# Editing a nanobody against a FERM domain-containing protein

Target, a FERM domain-containing protein (possibly just one domain): MLSRFMSGSLRNLEREYNCTVRLLDDSEYTCTIQRDAKGQYLFDLICHHLNLLEKDYFGIRYVDPDKQRHWLGFTKCIAKQMKSQPPFTMCLRVKFYPPDPAALKEEITRCL

Starting nanobody: QLQLQESGPGLVKPSETLSLTCTVSGGPVIGSLVFVGWIRQPPGKGLEWIGHIYKSGDTDYNPSLENRVTISVDTSKNQFSLKLSSVTAADTAVYYCARWSFSPSNFKNNEVRGQGTLVTVSS

A model of the two together, with the target as the first chain:
């Protein structure tokens, strides 16, 4: 009776997956995501954790089972696009190439 | 304060490896929201990002160069380096080392860049 009463709760827990995202310093951010969570949800969690305001510089990168590197699509379901089994491991990395260092310098000067 | 200085040969022969070192003073070479790397400017052209390396040792390289580039960090010497293999005349440029950092309290990155060093690829 207890195992049957608990089955609904266990099914809800199985709708969540563990995610680990390695940050720039190789430290880890861990969280749980819903089975149907999209990449944007995870990215927003990380940005809030790090207090990152300039989000356009960053993306989440993963490696598929064939060892190919991909940027996590923010509008896509995390589990479907990764083609791997949970728990999911990913990395926060710089996606933006600075094509105009003069513009980047101007931004840095204002921040100082 | 925080300063970066490039060093290495100014002349490299075609097909050889271009090798540069950047010495960081006034602060640590790398950190939790910090990455370091290289930019170059060929004569008469715009700046081109070469690549960078994170504290973890992971790297990102410009796709046009990625099969020829290696960037590494030596924290004991507070230095980082560039190796660009199989060079041609097209690799002649002023090379800059750079350090980018992100403050948790603001929305912009910070860049500190060296003075630049001209590397000429010529026989």
């Amino acid at each position: 009776m207890l195992s049957r009463f608990m089955s609904g709760s266990l099914r809800n827990l199985e709708r969540e997956y563990n995610c680990t995202v390695r940050l720039l310093d190789d430290s880890e951010y861990t969280c749980t995501i819903q089975r149907d969570a999209k990449g944007q949800y995870l990215f927003d969690l990380i940005c809030h954790h790090l207090n990152l305001l300039e989000k356009d510089y960053f993306g989440i990168r993963y490696v598929d089972p064939d060892k190919q590197r991909h940027w996590l699509g923010f509008t896509k379901c995390i589990a479907k696009q990764m083609k791997s089994q949970p728990p999911f491991t990913m990395c926060l990395r710089v996606k933006f190439y600075p094509p105009d260092p003069a513009a980047l310098k101007e931004e840095i000067t204002r921040c100082l | 304060q925080l300063q970066l200085q490039e060093s290495g040969p100014g002349l490299v022969k075609p097909s050889e490896t271009l090798s540069l070192t950047c010495t960081v003073s006034g602060g640590p070479v790398i950190g939790s929201l910090v990455f370091v790397g290289w930019i170059r400017q060929p004569p008469g052209k715009g700046l081109e990002w070469i690549g960078h390396i994170y504290k973890s040792g992971d790297t990102d390289y410009n796709p046009s160069l990625e099969n020829r580039v290696t960037i590494s960090v030596d924290t004991s010497k507070n230095q980082f380096s560039l190796k660009l293999s199989s060079v041609t005349a097209a690799d002649t440029a002023v090379y800059y080392c750079a350090r980018w950092s992100f403050s948790p309290s603001n929305f912009k990155n910070n860049e500190v860049r060296g003075q630049g060093t001209l590397v000429t690829v010529s026989s």

The site combined a hydrophobic patch (target L24, L50, L52, F58, V94, F96 and Y97) with a basic cluster (target R61, R69 and R93). The nanobody's CDR2 met the arginines through D58 and D60, while its CDR3 reached target L53, E54 and F58. Numbering is sequential along each chain and follows no antibody scheme.

All structures and binding effects here were predicted by a model, so experiments might disagree. Each trial was built on and compared with the best design so far, the incumbent.

## Trial 1: K55->I + P104->K

Binder K55 in CDR2 had no stable partner, and P104 in CDR3 grazed target L50 and N51. Computed binding stayed about level, so neither edit was kept. I55 rested against target D25 and K104 brushed target N51, while binder P63 lost target Y97.

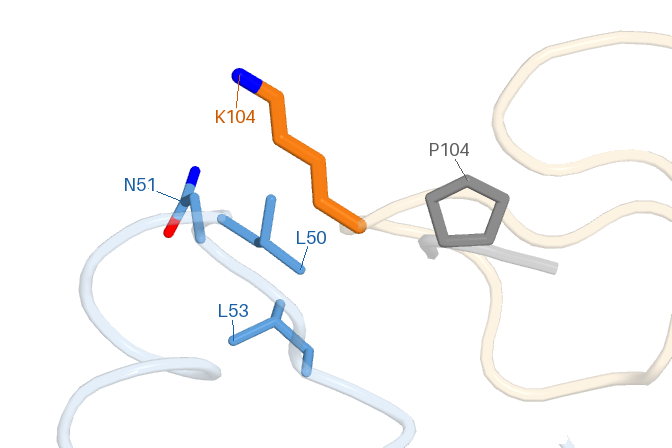
P104->K near target L50, N51 and L53, with the old side chain gray, the new one orange and target residues blue. The close-ups each come from a single predicted structure, whose polar contacts are dashed; the description keeps to bonds found in a majority of the models.

## Trial 2: H52->Y + F102->I

H52 in CDR2 sat against target V94, and F102 in CDR3 against target F58. Computed binding went down, and the starting design remained the incumbent. The variant could not be placed reliably, leaving no contacts to explain the drop or assign it to either edit.

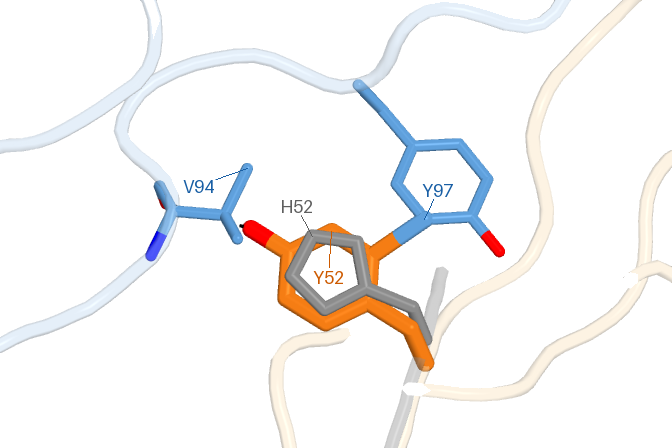
H52->Y beside target V94 and Y97.

## Trial 3: D60->E

Binder D60 in CDR2 formed salt bridges with target R61 and R69. With glutamate there, computed binding went up, and this variant became the incumbent.

E60 kept both bridges and also packed against target W71. The pose shifted, bringing binder L33 onto target L24 and taking binder P63 off target Y97. The extra methylene probably let the acid serve the arginines while offering some surface to the tryptophan.

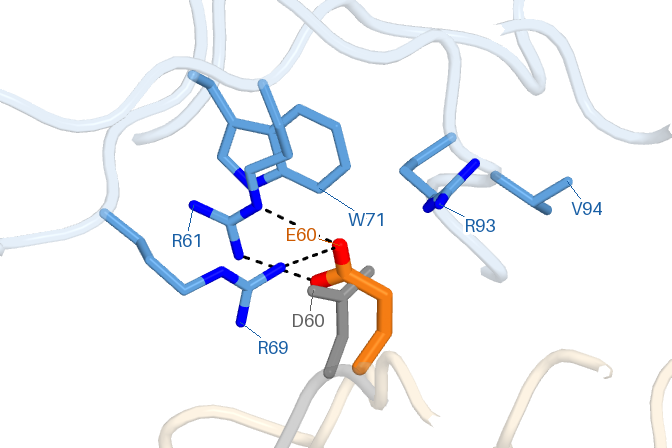
D60->E among target R61, R69, W71 and R93.

## Trial 4: H52->L + Y54->A

In CDR2, H52 touched target V94, while Y54 lay against target L24 and R93 and hydrogen-bonded to the V94 backbone. The pair sent computed binding down and was dropped.

L52 still reached target V94, but A54 held nothing. Binder S32 and F102 also lost their packing against target D25 and L24, respectively. Removing the tyrosine seemed the likelier cause, though it was not tested alone.

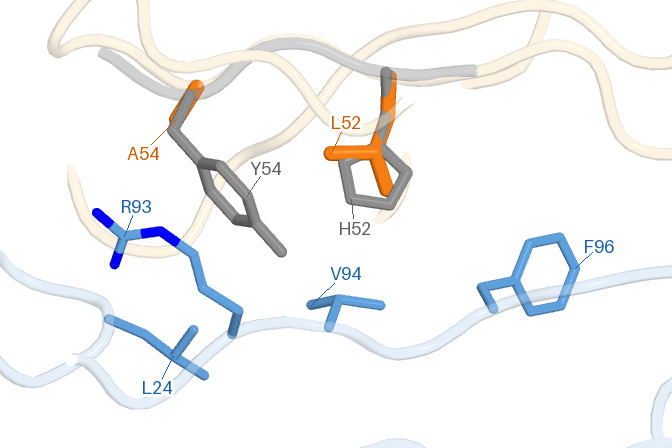
Y54->A + H52->L with target L24, R93, V94 and F96.

## Trial 5: S32->L + N109->D

S32 in CDR1 leaned on target D25 and shared a backbone hydrogen bond with it, while N109 in CDR3 skimmed target E54. Computed binding hardly moved, and the incumbent stood.

In a shifted pose, L32 met target L23, D25 and L50, and D109 had no regular partner. Binder K55 and S56 gained backbone hydrogen bonds to target L24, but binder L33 and H52 lost packing. The gains and losses may have cancelled.

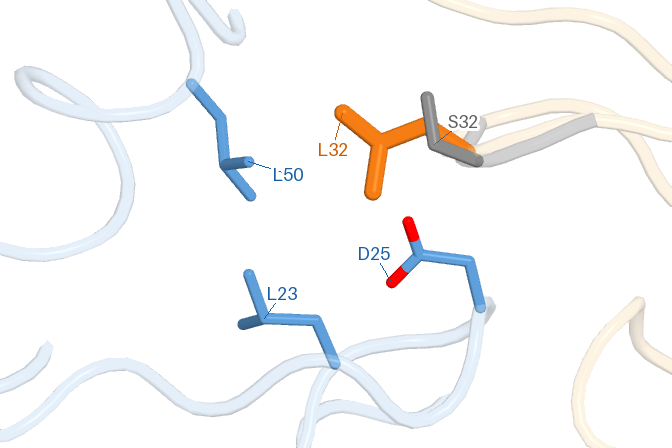
S32->L near target L23, D25 and L50, with the old binder laid onto the new pose.

## Trial 6: S32->Y + T59->E

Binder S32 again started on target D25, and T59 in CDR2 had a backbone hydrogen bond with target R69. Computed binding went down, so both edits were discarded.

E59 kept its bond. Y32 still touched target D25 but lacked the backbone bond, and binder H52 came off target V94. The ring may have disturbed CDR1 without adding the packing that leucine had.

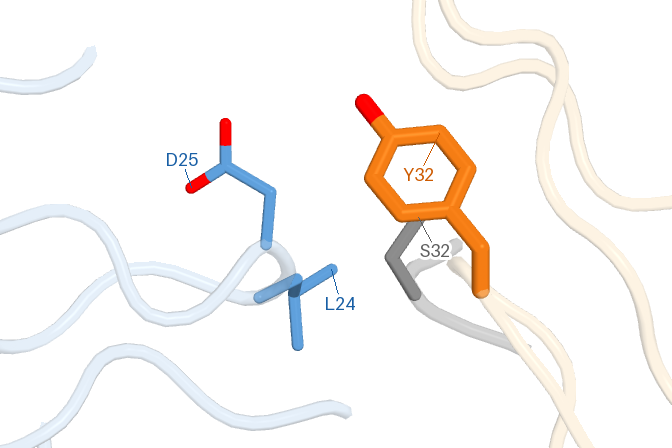
S32->Y beside target L24 and D25.

## Trial 7: N109->Y

Binder N109 made only glancing contact with target E54. This single edit drove computed binding sharply down and was not kept. Y109 packed against target Y57, which did not explain the loss. An added contact was no guarantee of a better design.

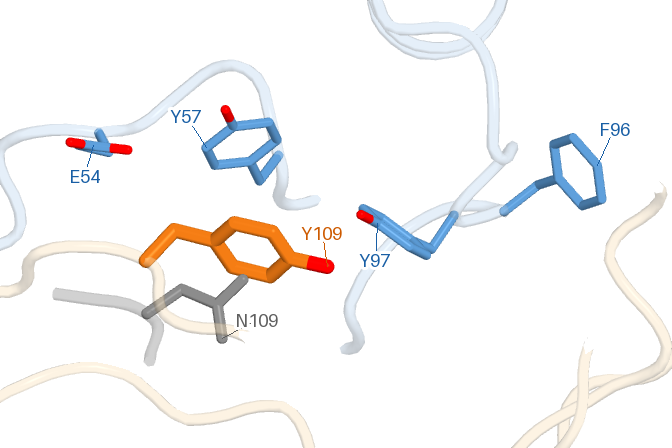
N109->Y with target E54, Y57, F96 and Y97.

## Trial 8: S56->F + W100->L

S56 in CDR2 lightly touched target D26 and R93, and W100 in CDR3 rested on target F96. Computed binding went far down, leaving the incumbent in place. No trustworthy pose emerged. Crowding at binder position 56 and lost aromatic packing at 100 were both plausible, but could not be separated.

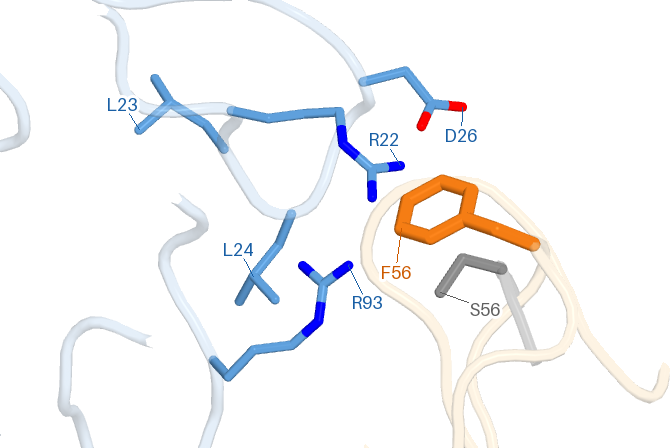
S56->F near target L24, D26 and R93.

## Trial 9: T59->E

Binder T59, with its backbone hydrogen bond to target R69, was now changed alone. Computed binding was essentially unchanged, and threonine stayed.

The bond survived a shift in pose, but the new acid formed no salt bridge. This neutral result pointed to S32->Y, alone or in combination, as the problem in trial 6.

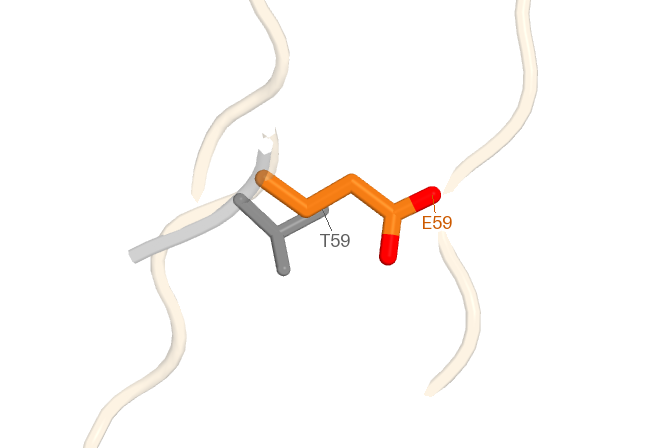
T59->E, with no target residue close enough to draw.

## Trial 10: E60->R + F102->H

Binder E60 bridged target R61 and R69 and touched W71, while binder F102 sat among target L24, F58 and V94. Computed binding went down steeply, and the pair was rejected.

The pose was too uncertain to read. Chemically, both edits were suspect: one put a positive charge beside arginines, and the other put a polar ring in a hydrophobic patch.

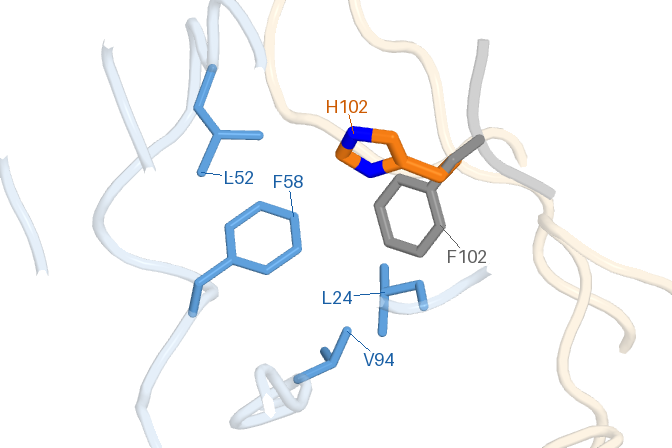
F102->H near target L24, L52, F58 and V94, with the variant laid onto the earlier design's pose.

## Trial 11: F102->W + F107->Y

These CDR3 rings shared the hydrophobic patch, F102 contacting target L24, F58 and V94, and F107 contacting target L24, L50, L52 and F58. Computed binding went up, and both edits joined E60 in the incumbent.

Each new ring kept its predecessor's partners, and W102 added target Y57, although binder S32 stopped packing against target D25. Fuller coverage of the patch may have helped, but neither edit could be credited individually.

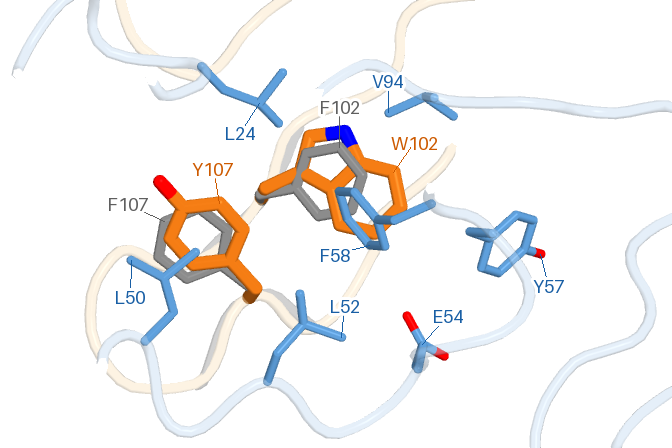
F107->Y + F102->W against target L24, L50, L52, Y57, F58 and V94.

## Trial 12: D58->F + S105->K

Binder D58 in CDR2 held a salt bridge with target R93, and S105 in CDR3 just reached target L50 and N51. Together the edits took computed binding a long way down, and neither was retained.

Binder F58 lay against target R69 and R93 with no charge to pair, while K105 remained as peripheral as the serine. Losing the bridge was the likeliest cost, though the lysine may have contributed.

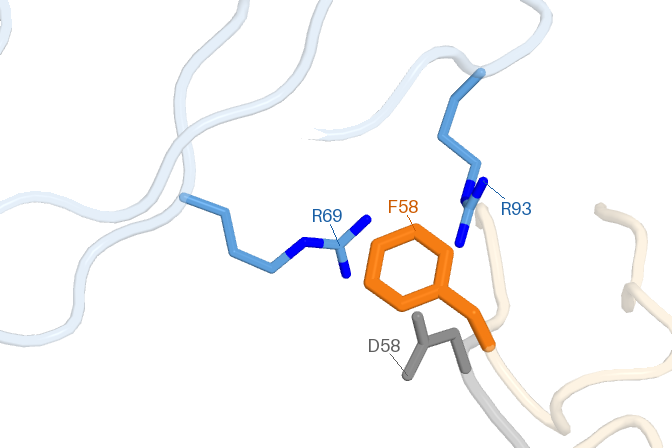
Binder D58->F beside target R69 and R93.

## Trial 13: Y107->R

Binder Y107 nestled among target L24, L50, L52 and F58. With arginine, computed binding went down heavily, so tyrosine stayed. There was no dependable pose, but these nonpolar neighbours had accommodated both phenylalanine and tyrosine and probably offered a charged group little compensation for leaving water.

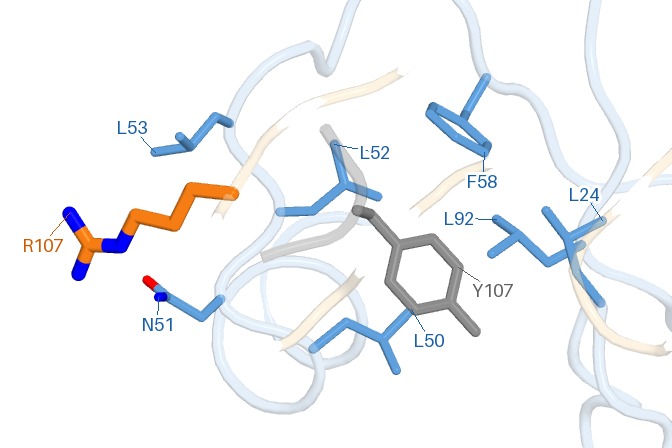
Y107->R among target L24, L50, L52 and F58, with the variant laid onto the earlier design's pose.

## Trial 14: S56->Q + E60->D

Binder S56 grazed target R93, and binder E60 engaged target R61, R69 and W71. Computed binding went down, and the incumbent held.

Q56 hydrogen-bonded to target D26, D60 kept both bridges, and binder D58 gained one with target R61. The contact with target W71 disappeared, however. That agreed with trial 3 in favoring the longer acid, although an effect of Q56 could not be excluded.

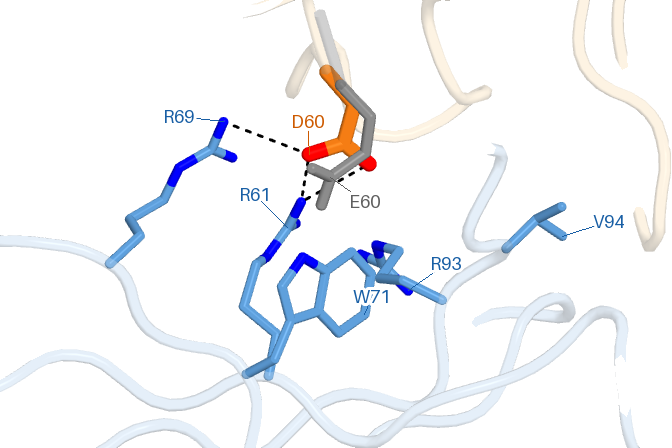
E60->D with target R61, R69, W71 and R93.

## Trial 15: N106->D + K108->G

In CDR3, N106 lay against target L53, their backbones joined by a hydrogen bond, and K108 brushed target E54. Computed binding went down by a wide margin, and the edits were set aside.

Neither new residue held a lasting contact. As the pose shifted, binder K55 picked up target L24 and D25, but binder W49 and H52 lost target F96 and V94, respectively. A loosened loop may have unseated the wider interface, whether through the new charge or glycine's flexibility.

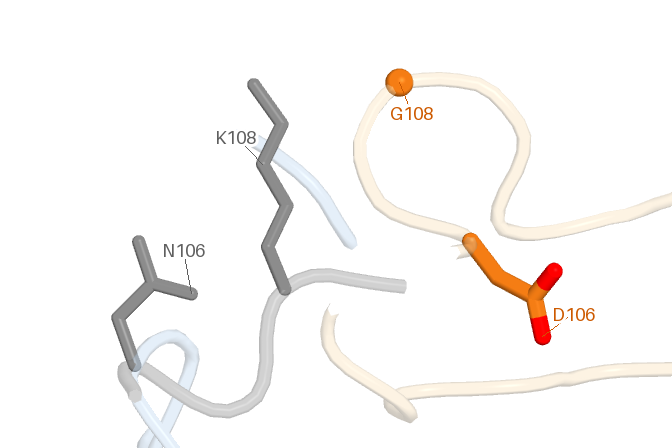
N106->D + K108->G, with the old binder laid onto the new pose and no target residue near enough to draw.

## Trial 16: W102->I + S105->L

Binder W102 spanned target L24, Y57, F58 and V94, while binder S105 skimmed target L50 and N51. Computed binding went up, making this the incumbent.

The pose shifted, I102 touched only target F58, and L105 made a backbone hydrogen bond with target N51. CDR3 may have settled better despite reduced packing at 102, but the two effects were not isolated. Isoleucine had also appeared at 102 in the losing pair of trial 2, so the surrounding sequence apparently mattered.

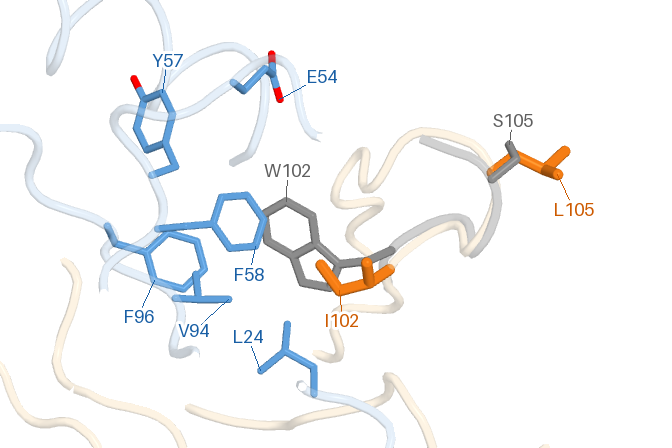
W102->I + S105->L with target L24, Y57, F58 and V94.

## Trial 17: Y54->F + I102->V

Binder Y54 packed against target L24 and R93 and hydrogen-bonded to the target V94 backbone, while I102 touched target F58. Computed binding went sharply down, and the incumbent was retained.

In a shifted pose, F54 kept the packing but, lacking a hydroxyl, lost the bond. V102 left target F58 and only grazed target L24. Each edit removed just one heavy atom along with a specific interaction, and either loss could have mattered.

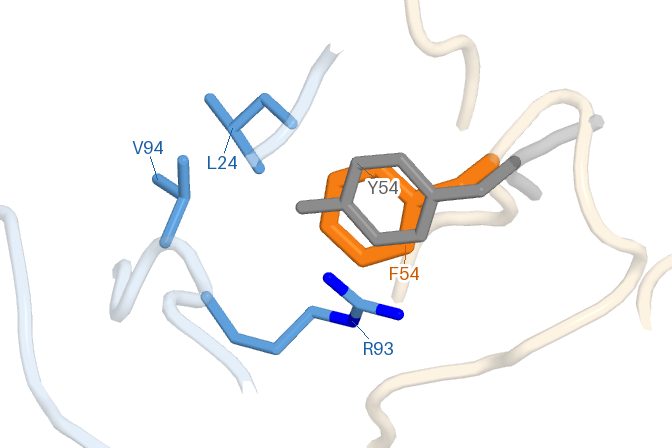
Y54->F beside target L24, R93 and V94.

## The final design: D60->E + F102->I + S105->L + F107->Y

The variant from trial 16 was the best overall, with computed binding far above the start and a confidently predicted interface.

Final nanobody: QLQLQESGPGLVKPSETLSLTCTVSGGPVIGSLVFVGWIRQPPGKGLEWIGHIYKSGDTEYNPSLENRVTISVDTSKNQFSLKLSSVTAADTAVYYCARWSISPLNYKNNEVRGQGTLVTVSS

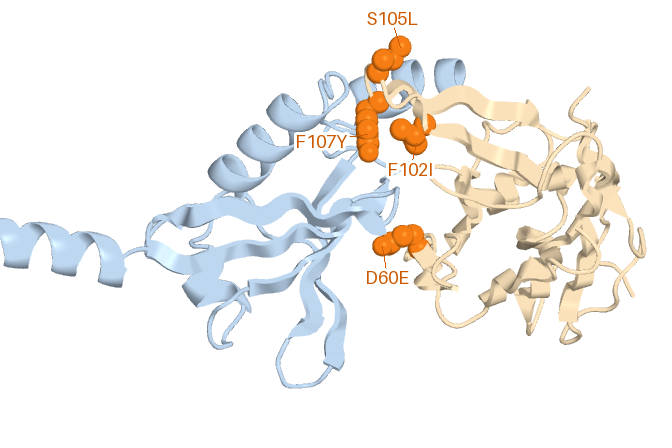
The whole final complex, with the target pale blue, the binder pale orange and side chains that differ from the start as orange spheres.

## What this target wants from a binder

In CDR2, the predictions favored acids facing the target's arginines: aspartate at binder 58 for target R93, and glutamate at 60 for target R61, R69 and W71. Glutamate over aspartate at 60 was the only gain shown by a single edit. Tyrosine appeared preferable at binder 54, where it supplied both packing and a hydrogen bond to the target V94 backbone, though its replacements always came with another edit.

In CDR3, they favored an aromatic ring at 107 against target L50, L52 and F58, and a hydrophobic residue at 102 able to reach target F58. Extra bulk at 102 was not required, since the best design paired isoleucine there with leucine at 105. Binder F35, W49, H52 and W100 covered the target V94, F96 and Y97 surface, and binder L33 met target L24 and D25.

The predictions argued directly against arginine at binder 107 and tyrosine at 109. Paired edits also cautioned against removing or reversing the CDR2 charges, placing tyrosine at 32, and disturbing binder N106 and K108 together. New contacts often failed to raise computed binding, especially when they came at the expense of an existing salt bridge or backbone hydrogen bond.